The target was proline racemase, with the sequence: MIYDAENTFLWQKDVASVGTGGIDSDVVYLGKGDAVQPLWLAVTVSAPLSDDATVTVETSEKETMAGKKTLGTFTLAKGERKLAAKLPVGVLGYVRVHVAAASGTLGAAKMNAVLVLDTDL

The binder was a nanobody (VHH) that started as: QVQLVESGGGLVRTGGSLRLSCAASGSPFMILKVKWYRQAPGLQREWIATIRMFGSTEYASSVEGRFTGSRENEETVYLYLNNLEPEDTAVYYCEVRLARARRSYWGQGTQVTVSS

The site combined a strand surface, including target Trp11, Ala42, Thr44 and Lys82 to Ala84, with the N-terminal loop and the C-terminal Asp120 and Leu121. Binder Met30 in CDR1 and Phe54 in CDR2 rested on the strands, binder Lys33 and Arg52 formed salt bridges with target Asp120, and CDR3 reached the N-terminal loop. Numbering runs sequentially along each chain, without an antibody scheme. All structures and binding effects described here were inferred by computation, not observed in experiments.

## Mutant 1

R52D with F54D gave a large predicted loss of affinity. In the parent sequence, Arg52 had paired with target Asp120, while Phe54 lay against target Ala42, Leu83, Ala84 and Leu121. No reliable pose emerged, but aspartates would plausibly be repelled at the first spot and costly to bury at the second.

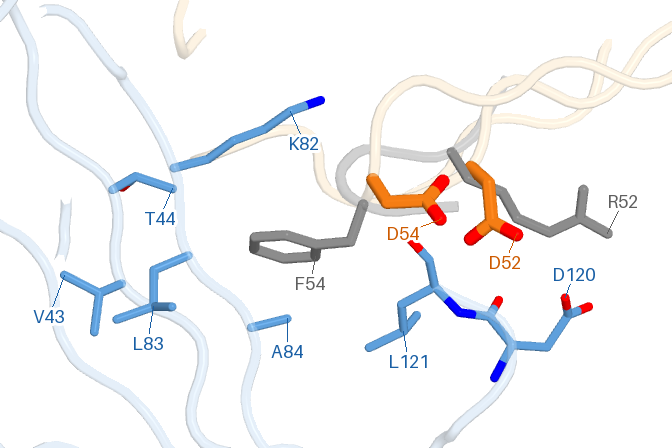
F54D and R52D overlaid on the earlier pose near target Leu83 and Asp120, with old side chains gray, new ones orange and target residues blue. These views use one predicted model apiece and draw its polar contacts as dashes; the text follows the consensus of the predictions, so the two can differ.

## Mutant 2

The CDR1 changes S27W, F29I and M30V were disfavored by the calculation. Of the original residues, only Met30 had made substantial contact, with target Trp11, Thr44 and Asn112. Valine may have been too short, although the pose was uncertain and no change was isolated.

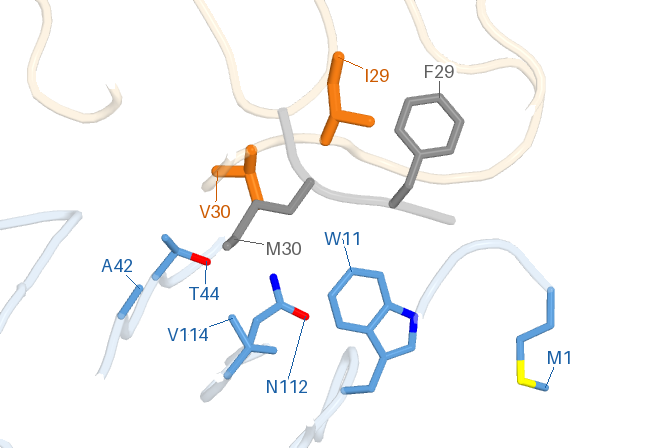
M30V and F29I near target Trp11, Thr44 and Asn112.

## Mutant 3

Combining P28G and R52D was expected to reduce affinity sharply. Binder Pro28 had rested on target Gln12, and the mutant could not be placed confidently. Charge reversal beside target Asp120 was again a likely contributor.

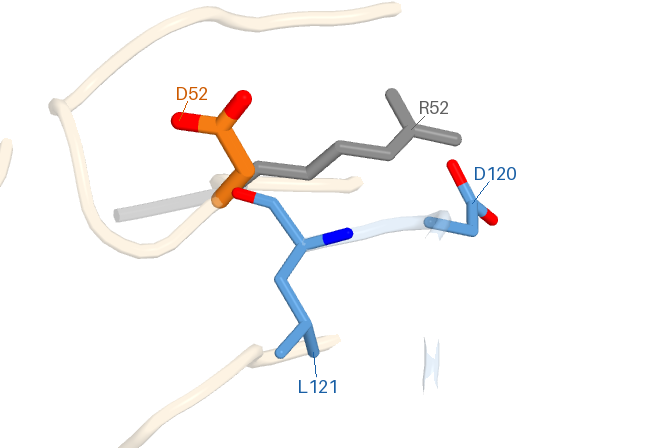
R52D overlaid on the earlier pose beside target Asp120 and Leu121.

## Mutant 4

R52H alone was strongly disfavored, with no dependable pose. Harm at this position therefore did not require a negative charge. Histidine probably lacked arginine's reach toward target Asp120 and Leu121.

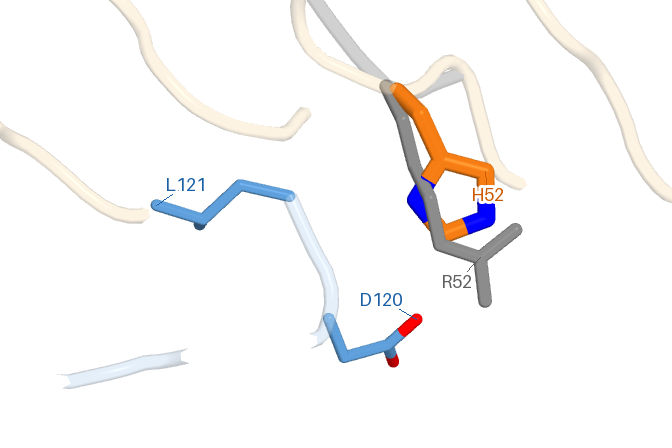
R52H overlaid on the earlier pose beside target Asp120 and Leu121.

## Mutant 5

M53I brought a predicted gain and entered the parent sequence. This CDR2 residue kept its backbone hydrogen bond to target Lys82 but stopped packing against Thr44. The contacts did not explain the improvement, though a β-branched side chain might have steadied an extended backbone.

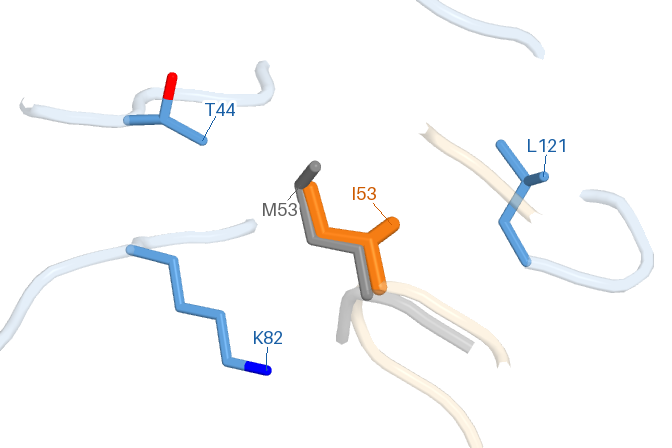
M53I near target Thr44, Lys82 and Leu121.

## Mutant 6

P28G with K33R was expected to enhance affinity, and both were carried forward. Binder Gly28 only grazed target Gln12, where proline had packed. Arg33 preserved lysine's salt bridge and hydrogen bond to target Asp120 and added a bridge to Asp118. Its broad guanidinium group seemed suited to this acidic patch, but either change could have supplied the benefit.

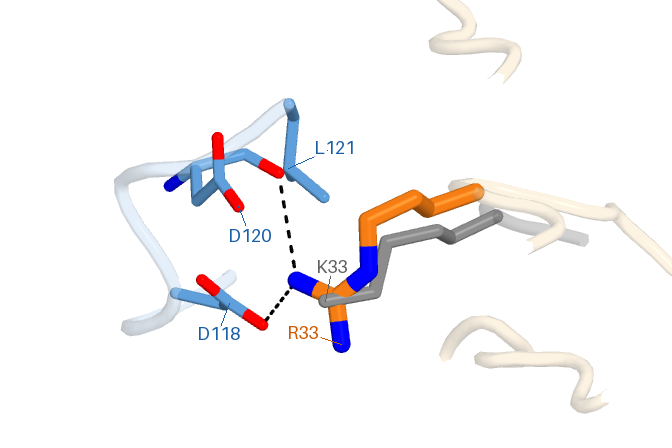
K33R beside target Asp118, Asp120 and Leu121.

## Mutant 7

The calculation favored F29L, G55L and R97K, which all joined the parent sequence. Binder Leu29 remained peripheral. Leu55 packed against target Leu121, replacing glycine's backbone hydrogen bond, and Lys97 in CDR3 paired with target Asp120, whereas arginine had paired with Asp118.

Binder neighbors shifted too: Arg33 lost its bonds to the aspartates, Leu32 gained packing against target Val116 and Asp120, and Arg52 hydrogen-bonded to the backbone of target Leu121. A closer fit around the target's C-terminus may have helped, but no single change could be credited.

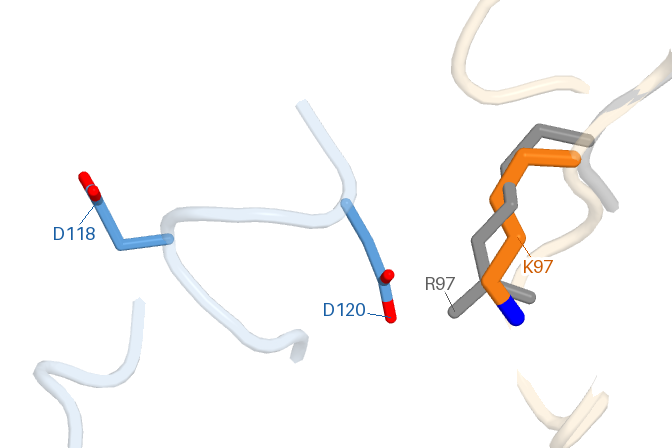
R97K beside target Asp118 and Asp120.

## Mutant 8

L32M, I53W and R100F produced a large predicted loss and no trustworthy pose. Leu32 had contacted the target's C-terminal residues, Ile53 had bonded to target Lys82, and Arg100 had lain along target Tyr3, Trp11 and Val114 while hydrogen-bonding to Thr8. Phenylalanine's lack of side-chain donors or tryptophan's bulk may have contributed.

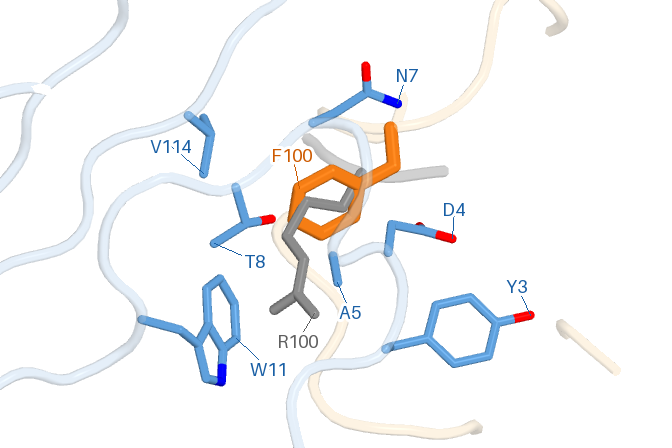
R100F among target Tyr3, Asp4, Thr8 and Trp11.

## Mutant 9

R52M was expected to reduce affinity greatly. In this parent sequence, Arg52 packed against target Leu121 and hydrogen-bonded to its backbone. The mutant's pose was unresolved, but the result suggested that a long, flexible chain was insufficient without arginine's polar, charged tip.

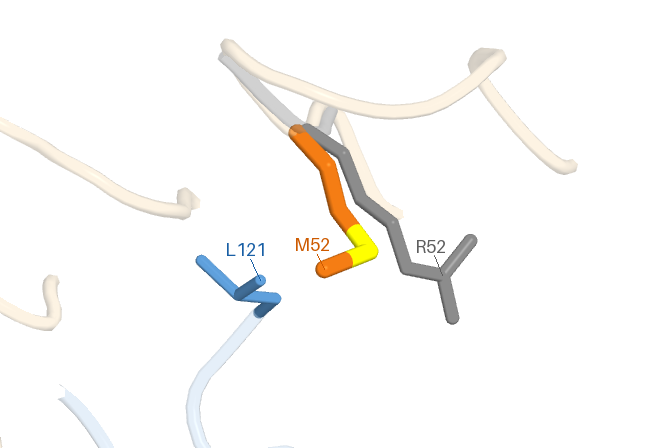
R52M overlaid on the earlier pose beside target Leu121.

## Mutant 10

M30Y was heavily disfavored by the calculation. Met30 had nestled among target Trp11, Ala42, Thr44, Asn112 and Val114, whereas tyrosine retained only Thr44, perhaps because its rigid ring fitted poorly. Binder Arg33 returned to the target aspartates, while Leu32 lost packing and Arg52 lost its hydrogen bond.

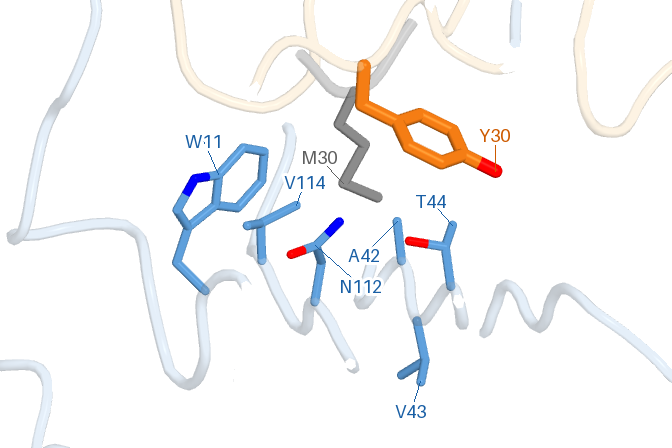
M30Y near target Trp11, Ala42 and Thr44.

## Mutant 11

M30L, A101Y and R103E led to a predicted loss. Leu30 kept contact only with target Thr44, and neither new CDR3 residue engaged the target steadily. Binder Leu32, Arg33 and Arg52 shifted as in mutant 10. Poorer packing at position 30 was a plausible cause, though not an isolated one.

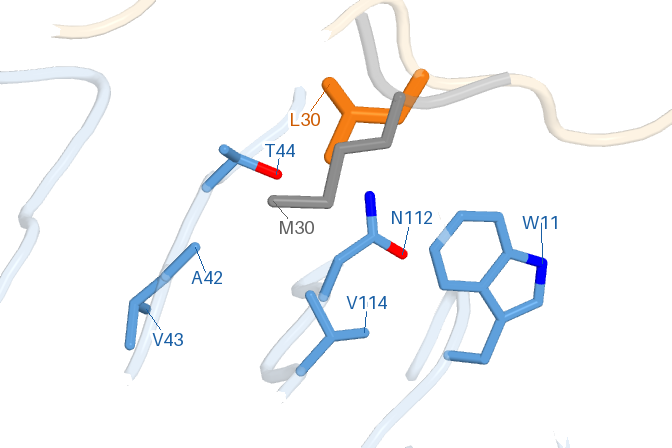
M30L near target Trp11, Thr44 and Val114.

## Mutant 12

M30Y with F54D gave a steep predicted loss, and the nanobody adopted a different pose. Tyr30 now met target Ala5, Thr8 and Trp11, while Asp54 touched only target Thr44. Replacing both hydrophobic anchors probably left too little to hold the earlier orientation.

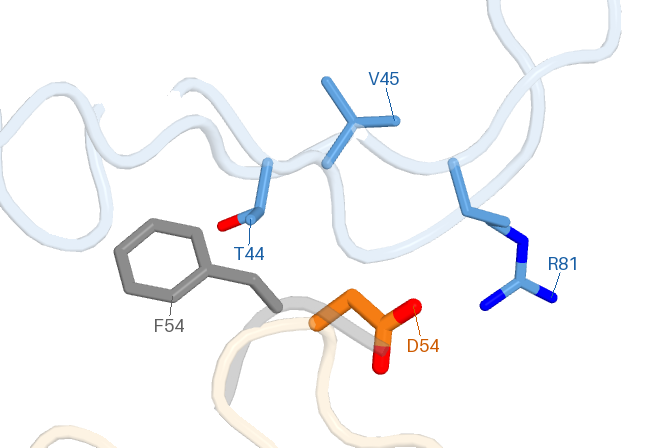
F54D near target Thr44, Val45 and Arg81, with the old binder overlaid on the new pose.

## Mutant 13

The calculation strongly disfavored R100H with R102T. His100 found target Asn7 and Leu115 but lacked arginine's hydrogen bonds to Asp4 and Thr8 and its packing against Trp11 and Val114. Thr102 lost an already faint contact. Binder Met30 also shed some packing, suggesting that the disturbance spread beyond CDR3.

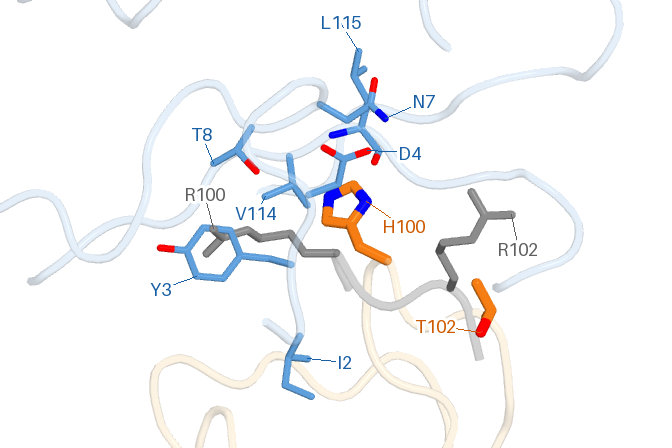
R100H and R102T near target Tyr3, Asp4, Asn7 and Leu115.

## Mutant 14

On its own, M30L caused a large predicted loss. Leucine reached target Trp11 and Thr44 but no longer Ala42, Asn112 or Val114, and binder Leu32, Arg33 and Arg52 shifted as in mutant 10. Since both side chains are hydrophobic, methionine's slender, unbranched shape probably mattered in this background.

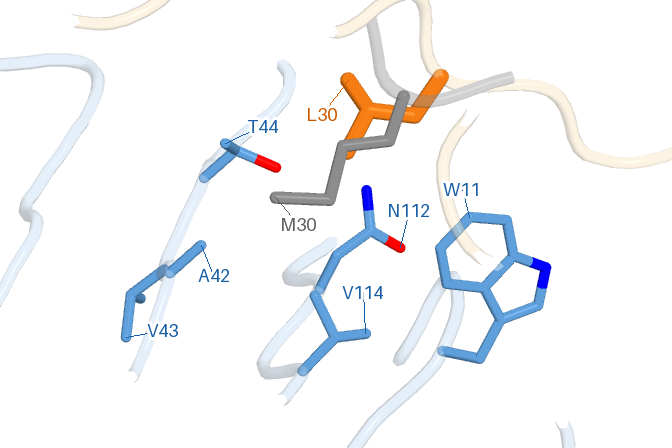
M30L among target Trp11, Ala42, Thr44 and Asn112.

## Mutant 15

R33I with L98I was expected to reduce affinity. Ile33 packed against target Asp120 and Leu121, which arginine had merely brushed, and binder position 98 stayed out of contact. These contacts did not explain the result, although binder Met30 lost touch with target Asn112 and a positive charge disappeared near the acidic patch.

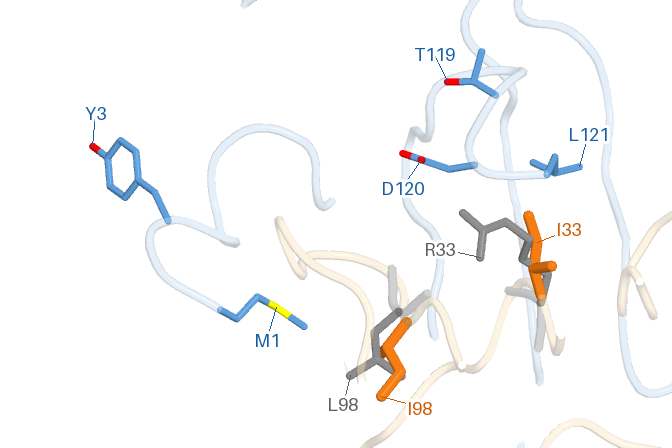
R33I and L98I with target Tyr3, Asp120 and Leu121.

## Mutant 16

A large predicted loss followed L29M, K97R and Y105T, with no reliable pose. Binder Leu29 and Tyr105 had scarcely met the target, whereas Lys97 had paired with target Asp120. Restoring arginine may have upset that pairing despite conserving charge, but the other changes could have altered the loops.

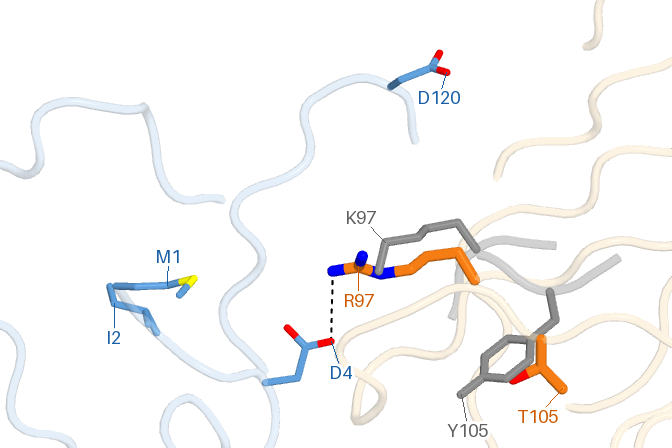
K97R and Y105T with target Met1, Ile2 and Asp120.

## Mutant 17

M30L with I53L left predicted affinity about unchanged, so the parent sequence was retained. Leu30 again reached only target Trp11 and Thr44. However, Leu53 added packing against target Lys82 while keeping the backbone bond, and binder Gly28 gained a hydrogen bond to target Trp11. Comparison with mutant 14 suggested that I53L offset the cost of M30L.

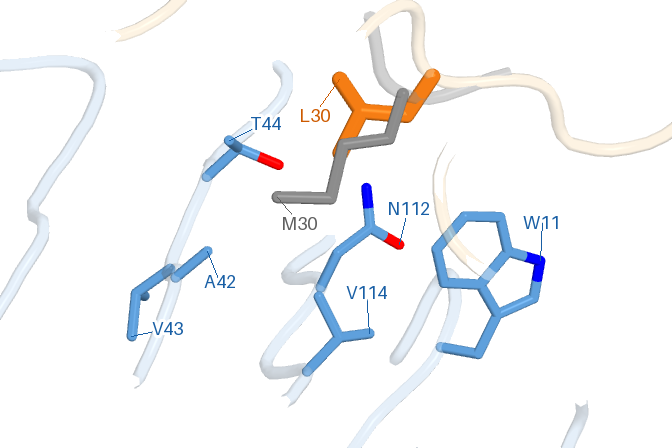
M30L beside target Trp11, Thr44 and Asn112.

## Mutant 18

M30Y with K97M was strongly disfavored and could not be placed confidently. Tyrosine had already fared poorly in place of Met30, and neutral methionine could not reproduce the salt bridge from Lys97 to target Asp120. Their separate contributions remained unclear.

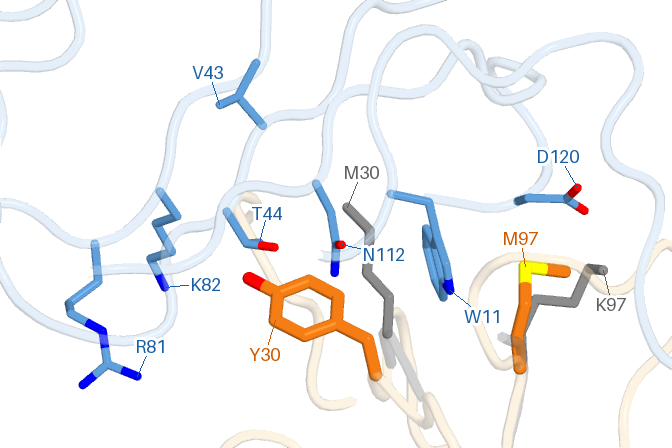
M30Y and K97M overlaid on the earlier pose near target Trp11, Thr44 and Asp120.

## Mutant 19

L29Y with M30L yielded a predicted loss. Tyr29, like leucine, only skimmed target Trp11, and Leu30 lacked methionine's contacts with target Ala42, Asn112 and Val114. Binder Leu32, Arg33 and Arg52 again shifted as in mutant 10. The aromatic neighbor apparently compensated only partly for M30L.

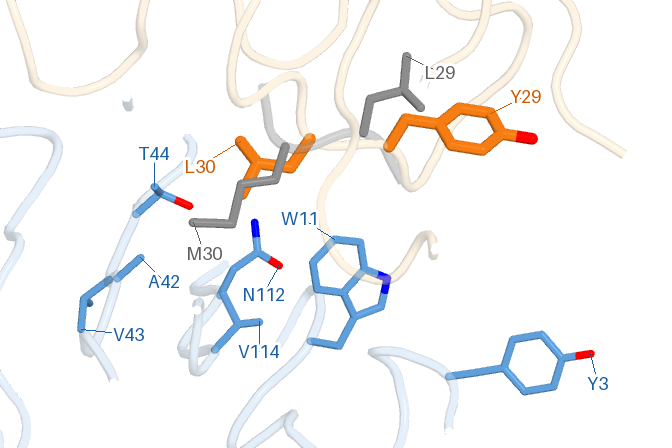
M30L and L29Y near target Tyr3, Trp11 and Thr44.

## What the predictions favored

Mutant 7 was the best design, carrying P28G, F29L, K33R, M53I, G55L and R97K. It showed a large predicted gain over the start, with an interface modelled at moderate confidence.

Its sequence was: QVQLVESGGGLVRTGGSLRLSCAASGSGLMILRVKWYRQAPGLQREWIATIRIFLSTEYASSVEGRFTGSRENEETVYLYLNNLEPEDTAVYYCEVKLARARRSYWGQGTQVTVSS

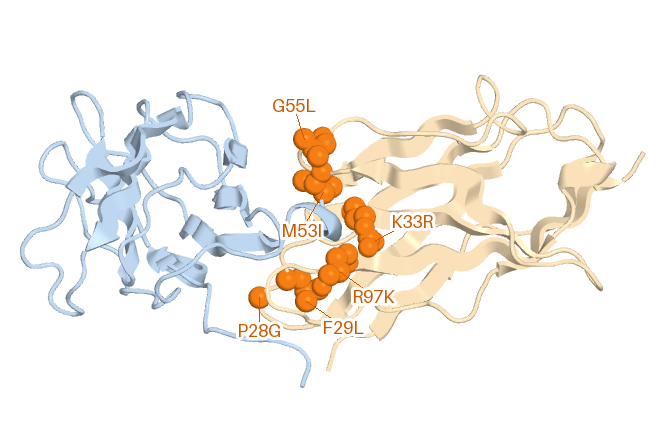
The final complex, with the target pale blue, the binder pale orange and side chains that differ from the start as orange spheres.

On the target's strands, the predictions favored hydrophobic binder anchors: flexible methionine at position 30 and phenylalanine at 54, although the latter was replaced only alongside other changes. Isoleucine suited position 53, whose backbone bonded to target Lys82. Around target Asp120 and Leu121, the preferred binder combined leucines at 32 and 55 with arginine at 52 and lysine at 97. Binder Arg100 supplied both packing and hydrogen bonds along the target's N-terminal loop.

The calculations argued against acidic residues at binder positions 52 and 54, every tested replacement of Arg52, and combinations that removed Arg100 or Lys97. At position 30, they disfavored tyrosine and the branched side chains tried, with leucine breaking even only when I53L accompanied it.